# A minibinder against a plasmid stabilization protein

The target is a plasmid stabilization protein, and the sequence used here may be a single domain of it. Its binding site is mostly helical, with a small contribution from a strand, and it mixes charged side chains with aromatic and aliphatic ones.

Target sequence: MMAKTLIYQIKAEQDVEQAIDYYREKSKVLGNKFYHELMKSYGNISDHPAIGSNRFAYELNIPNLKTWALTDFPYIIFYIEKAEYIHIYRVLHSSRQIPSWMFES

Starting binder, 68 residues: DKVFDSAFEVAREAHRRYGVSYTLVARLAVELAAEARGNGLTREFEANGRRYRLVYTKSGEFRIFLLQ

Predicted complex (target, then binder):
Amino acid sequence: MMAKTLIYQIKAEQDVEQAIDYYREKSKVLGNKFYHELMKSYGNISDHPAIGSNRFAYELNIPNLKTWALTDFPYIIFYIEKAEYIHIYRVLHSSRQIPSWMFES
Amino acid sequence: DKVFDSAFEVAREAHRRYGVSYTLVARLAVELAAEARGNGLTREFEANGRRYRLVYTKSGEFRIFLLQ
């Protein structure tokens, strides 16, 4: 079985950089743990994109939007599976309000 | 722990300077340092139709170069 390639939107890259910096400032160990869990989650999405939650697709009226929540950190990965790739749109703290405009091109 | 600091720094530099994925470069850097086992090591990779060289030095620092 071939995993689909992930394509990271610029805003998602910025989200990740900011989150890593945040946790590393508190503790280098915590930041490294966040990095490793994020990479594991990306791997899971690449292997099984359909398993993510569609909860936010309904709430935001964005068809095909899926989410994957990190286990040990309050962060959610927002993505859409395309024919040949999976687009990672955002990686946001779960307490944050998430309006639909965050996903507009 | 110093390896992670340097890996995230070079990922940020690559992303800012060349538009290469921060996530891709951070992963490659962490893997390269582990593969190097305390030595210097170099890896070339392609992204966005361009080739890059990622260098891990014996002093534990990373450098990135656009090859074309």

The target's site has an acidic stretch (E13, E17, D21), a basic edge (R24, K28) and largely nonpolar surface from Y8, I10, V16, I20, Y35, M39 and Y42. All structures and binding effects described here are inferred by computation, not observed in experiments. Each mutant is made from the running best, initially the starting binder, and compared with it.

## The binder's periphery and first helix

Q: Binder E61, in the third strand, has no lasting contact with the target. What does E61D do?

A: Predicted binding is essentially unchanged. D61 is no more engaged than the glutamate, so shortening this acid probably goes unnoticed at the interface. The starting binder remains the running best.

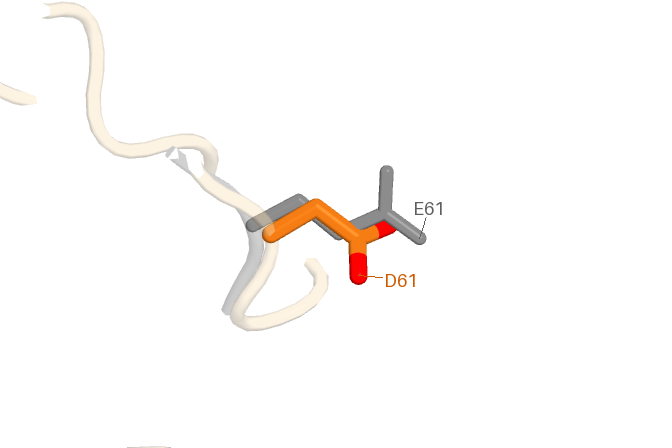
E61D, with no target residue near enough to draw; close-ups show the old side chain in gray, the new one in orange and any target residues in blue. Each close-up shows one of several predicted models, with close polar atoms joined by dashes; the text counts only contacts that most of the models share.

Q: Binder A34, in the second helix, also lacks a regular target partner. How does A34E fare?

A: It leaves predicted binding about the same and is not kept. The glutamate finds no partner either, which likely explains why its charge matters so little.

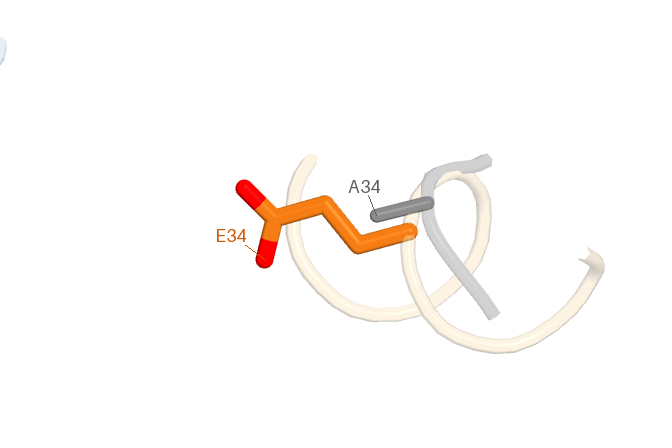
A34E, with no target residue close enough to show.

Q: Binder H15 lies in the first helix without consistently touching the target. What follows from H15M?

A: This edit is predicted to stabilize the complex greatly, and the mutant becomes the running best. M15 rests against target I10, E13 and E17. Salt bridges also appear from binder E9 to target R24 and from binder R16 to target E17. Flexible, nonpolar methionine probably fits the isoleucine and the carbon stems of the glutamates better than a polar ring does, and may help seat the whole helix.

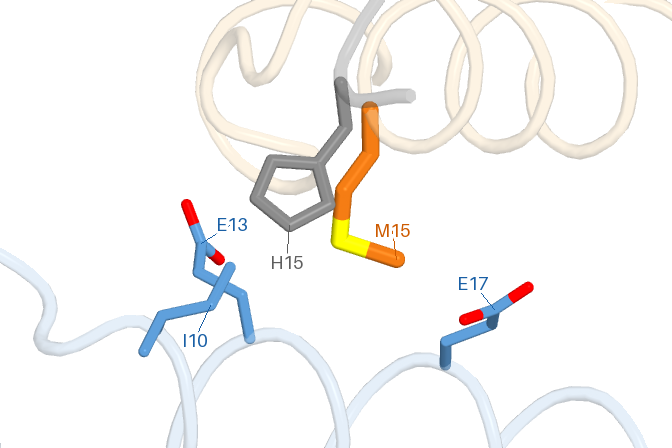
H15M with target I10, E13 and E17.

Q: Binder R12 lies along target E17 and forms salt bridges with E17 and D21, although the target's positive R24 is close. What is the effect of R12E?

A: Predicted binding is sharply reduced, so R12 stays. The mutant cannot be placed reliably on the target, leaving its contacts unknown. Reversing the charge probably turns attraction to the acidic stretch into repulsion.

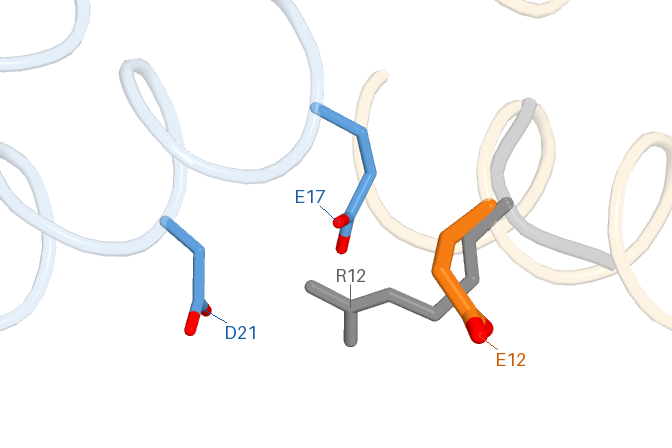
R12E with target E17 and D21.

Q: Binder S6, in the first helix, makes no persistent target contact. Does S6A matter?

A: Predicted binding is practically unchanged, and the edit is dropped. A6 makes no lasting contact either. The salt bridge from binder E9 to target R24 disappears, which suggests that it contributes little.

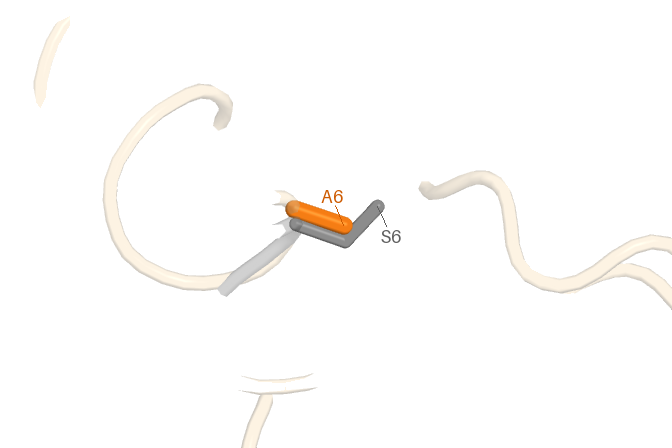
S6A, with no target residue within drawing distance.

## Around target R24 and Y35

Q: Binder R27, in the second helix, only grazes target Y35. What happens with R27W?

A: The edit is predicted to destabilize the complex and is not carried forward. W27 leans on target M39, and binder E9 again loses its bridge to target R24. Since that loss is harmless with S6A, the contacts do not readily explain the result. Arginine's charge or flexible reach may matter more than its light touch suggests.

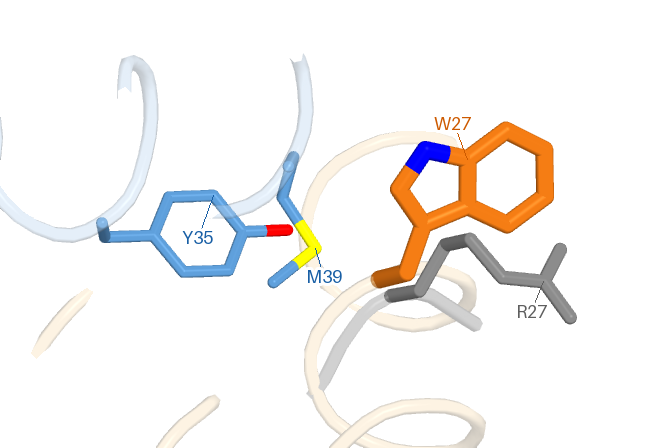
R27W with target Y35 and M39.

Q: In the running best, binder E9 reaches from the first helix to form a salt bridge with target R24. How does E9K compare?

A: Predicted binding is improved, and the running best now carries H15M+E9K. K9 has no regular target partner, but binder R12 no longer sits close to the like charge of target R24. The glutamate may have been drawing R24 toward R12, and a more positive helix may also suit the nearby acidic stretch.

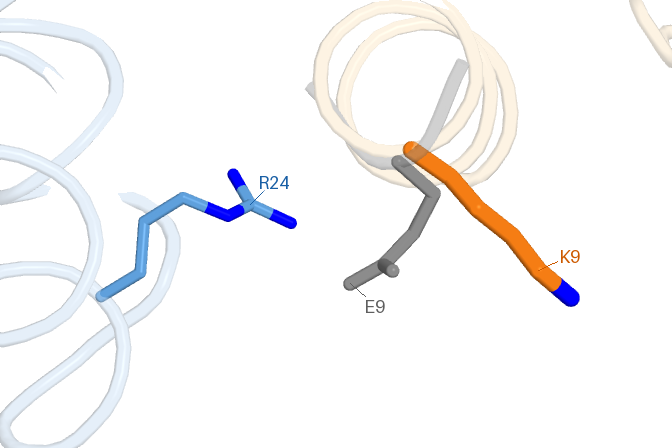
E9K with target R24.

Q: Binder F8, in the first helix, nestles against target I20, R24 and Y35. What does F8L do?

A: It reduces predicted binding, and the running best stands. L8 still meets target I20 and R24 but not Y35, and binder F4 loses touch with target H36. The smaller leucine seems to give up aromatic packing without supplying a new interaction in exchange.

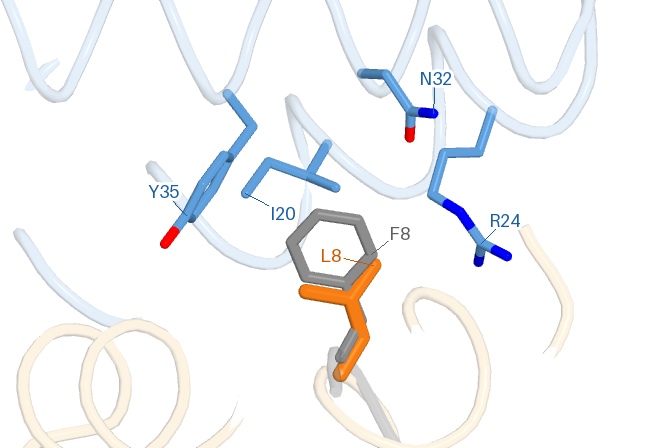
F8L with target I20, R24, N32 and Y35.

Q: Binder A34 still has no lasting target contact. What does A34E do alongside H15M+E9K?

A: Once again predicted binding is about the same, and alanine is retained. E34 remains unengaged, as expected of a position outside the interface.

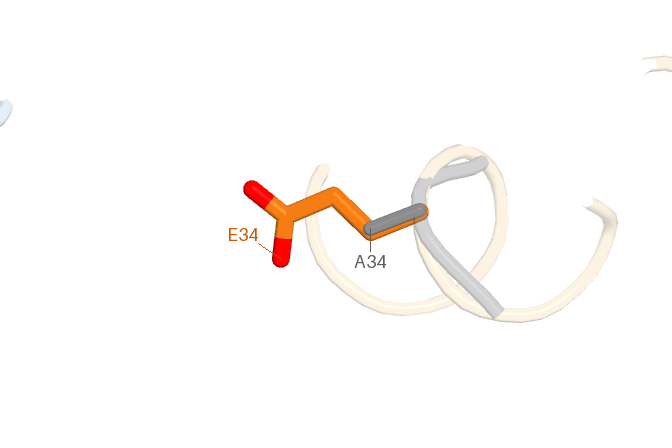
A34E in this background, with no target residue near enough to draw.

Q: In the binder's first helix, F4 touches target N32, Y35 and H36, while F8 touches target I20, R24 and Y35. Binder F62, in the third strand, has no regular partner. What comes of F4L+F8K+F62A?

A: Together the edits are predicted to stabilize the complex, and all three enter the running best. L4 fits against target R24, G31, N32 and Y35, K8 forms a salt bridge with target D21, and A62 stays unengaged. Binder D1 gains a backbone hydrogen bond to target R24. Meanwhile binder D5, M15 and Y22 lose their contacts with target K28, E17 and I20, respectively.

Leucine may suit the space beside the tiny target G31, and lysine may repay lost packing with charge pairing. Because the edits arrive together, this mutant cannot show which is responsible.

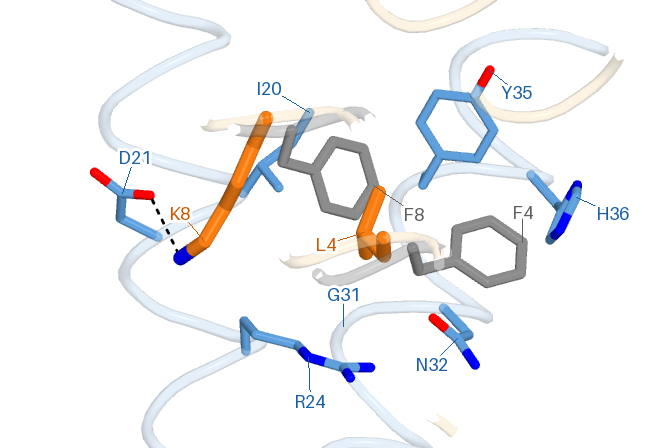
F4L+F8K with target I20, D21, R24, G31, N32, Y35 and H36.

## The binder's helices and their connecting loop

Q: Binder T23, early in the second helix, sits against target Y8, M39 and Y42 and hydrogen-bonds to target E13 through both backbone and side chain. What is the result of T23Y?

A: The edit is predicted to destabilize the complex severely and is discarded. No dependable bound arrangement emerges. Tyrosine is probably too large for this recess, and its hydroxyl lies too far out to replace that of threonine.

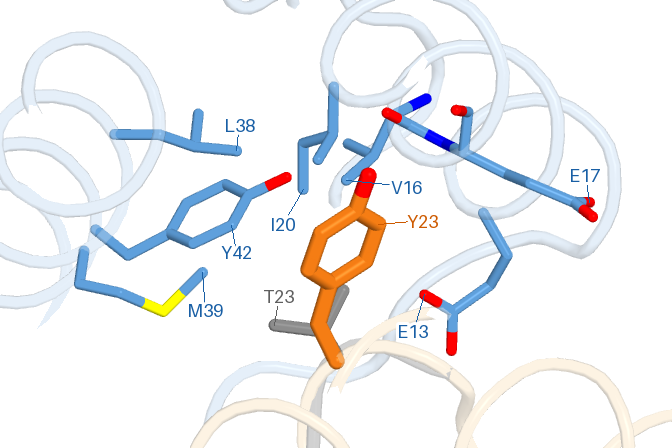
T23Y laid onto the earlier design's pose, with target E13, V16, E17, I20, L38, M39 and Y42.

Q: Binder L4 now contacts target R24, G31, N32 and Y35. What happens when L4F restores the original residue?

A: Predicted binding is greatly reduced, so L4 stays. F4 reaches target R24, N32 and Y35 but misses G31. Binder D5 regains its bridge to target K28 and binder K8 touches target I20, yet these do not compensate. This mutant isolates position 4: with K8 and A62 present, leucine is strongly favored, perhaps because a rigid ring cannot settle as closely against the target helix.

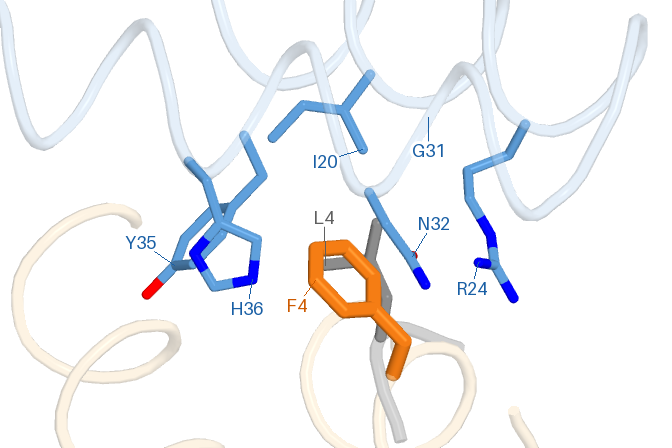
L4F with target I20, R24, G31, N32, Y35 and H36.

Q: Binder R16, in the first helix, pairs with target E17. Binder S21, in the loop, hydrogen-bonds to target E13, and binder V30, in the second helix, rests on target Y35. How does R16F+S21A+V30K fare?

A: The combination is predicted to destabilize the complex strongly, and none of it is kept. Its position on the target is too uncertain to assign contacts. It removes a charge partner and a hydroxyl while putting a charge at a nonpolar contact, and any of these could contribute.

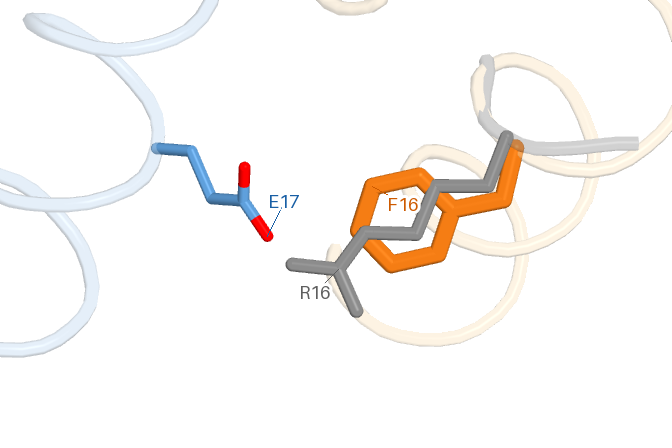
R16F, with the mutant laid onto the earlier design's pose, beside target E17.

Q: Binder R27 now brushes target Y35 and M39. What does R27Q do?

A: Predicted binding is reduced by a wide margin, and arginine is retained. Q27 lies against target M39, while binder L4 loses contact with target G31. Both glutamine and tryptophan meet M39 and fare worse, so arginine's charge or length may help position the binder. The contacts alone do not explain so large a drop.

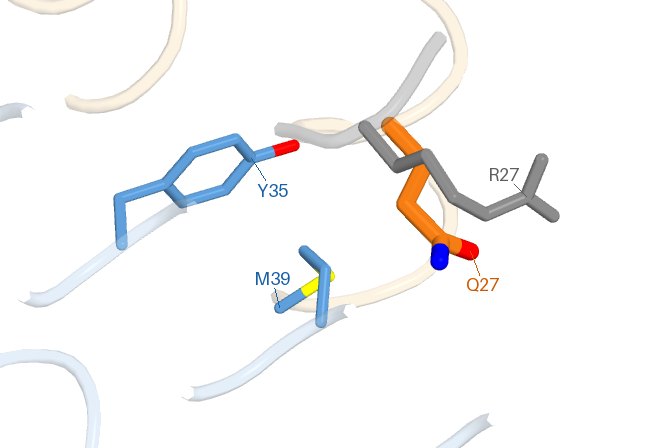
R27Q with target Y35 and M39.

Q: Binder R12 still lies along target E17 and bridges to E17 and D21. What about the nonpolar edit R12I?

A: It greatly reduces predicted binding and is set aside. No clear binding mode is found. Isoleucine adds no repelling charge, so the loss of arginine's reach and salt bridges is the likely problem shared with R12E.

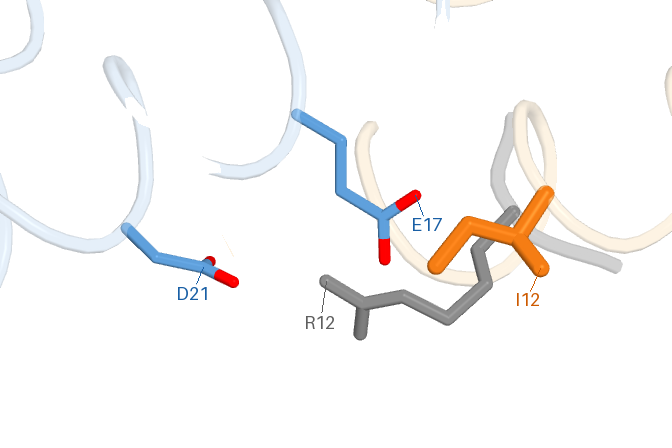
R12I with target E17 and D21.

Q: Binder L4 fits against target R24, G31, N32 and Y35, binder S21 hydrogen-bonds to target E13, and binder R27 skims target Y35 and M39. What follows from L4A+S21D+R27K?

A: These edits are predicted to destabilize the complex greatly, leaving the running best in place. The mutant has no trustworthy placement. Alanine may leave a gap, aspartate may repel target E13, and lysine may imitate arginine poorly, but their effects cannot be separated.

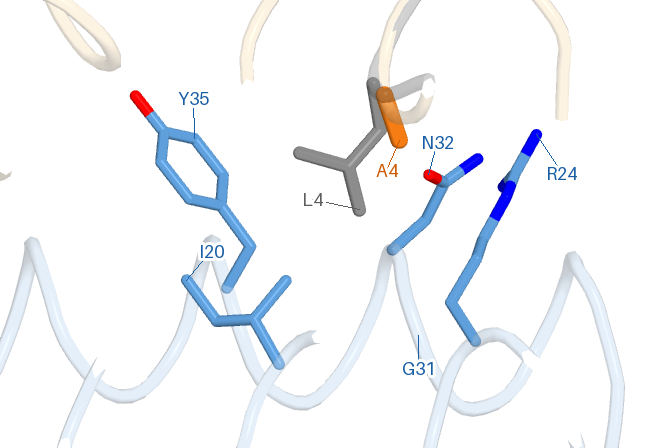
L4A, with the mutant laid onto the earlier design's pose, among target I20, R24, G31, N32 and Y35.

Q: Binder S21 makes its hydrogen bond to target E13 from the loop. What does S21Q do on its own?

A: Predicted binding is steeply reduced, and serine stays. The bound geometry is again uncertain. Glutamine can form hydrogen bonds too, but its longer side chain probably puts the polar group out of register with target E13.

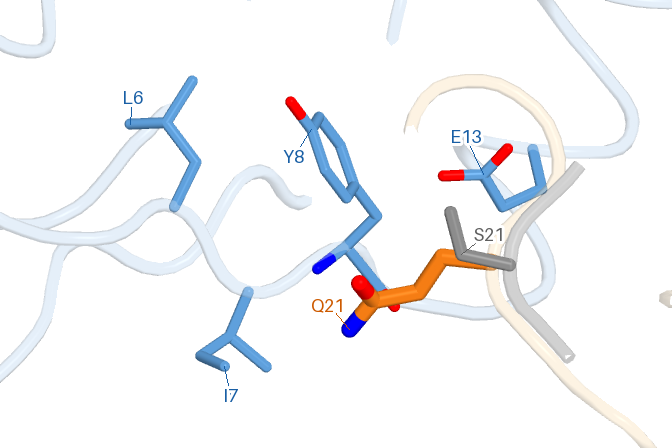
S21Q with target L6, I7, Y8 and E13.

## The whole interface

The overall best design carries F4L+F8K+E9K+H15M+F62A. Its predicted binding is greatly improved over the start, and its interface is modelled with confidence.

Final binder: DKVLDSAKKVAREAMRRYGVSYTLVARLAVELAAEARGNGLTREFEANGRRYRLVYTKSGEARIFLLQ

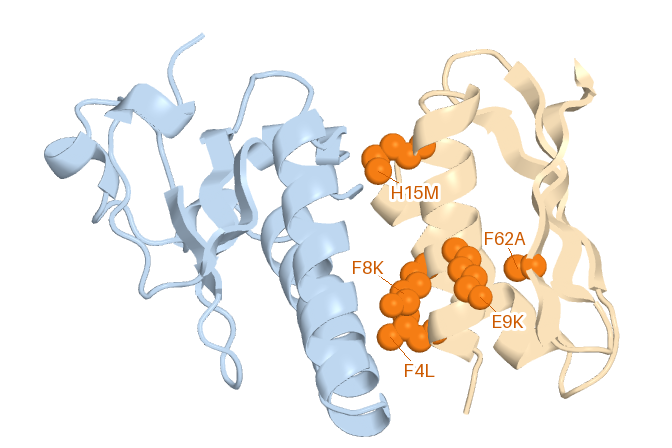
The final complex, with the target in pale blue, the binder in pale orange and side chains that differ from the start as orange spheres.

Opposite the target's acidic stretch, the predictions favor long, positive side chains. Binder R12, bridging target E17 and D21, has the clearest support, with binder K8 and R16 pairing on either side. Target E13 appears to want small hydroxyl residues at binder S21 and T23, backed by the backbone hydrogen bond and packing of binder Y22.

For nonpolar contact, the predictions favor flexible methionine at binder position 15, against target I10 and E13, and in the final background leucine at position 4, beside target G31 and Y35. Binder V30 also covers target Y35, and binder D1 and D5 engage target R24, though none is edited alone. Lysine is preferred to glutamate at binder position 9, and arginine to tryptophan or glutamine at 27, despite little direct contact.

The binder changes to avoid, by these predictions, are removing the charge at 12, enlarging 21 or 23, returning the ring to 4, putting a neutral residue at 27, and giving up packing at 8 with nothing in exchange.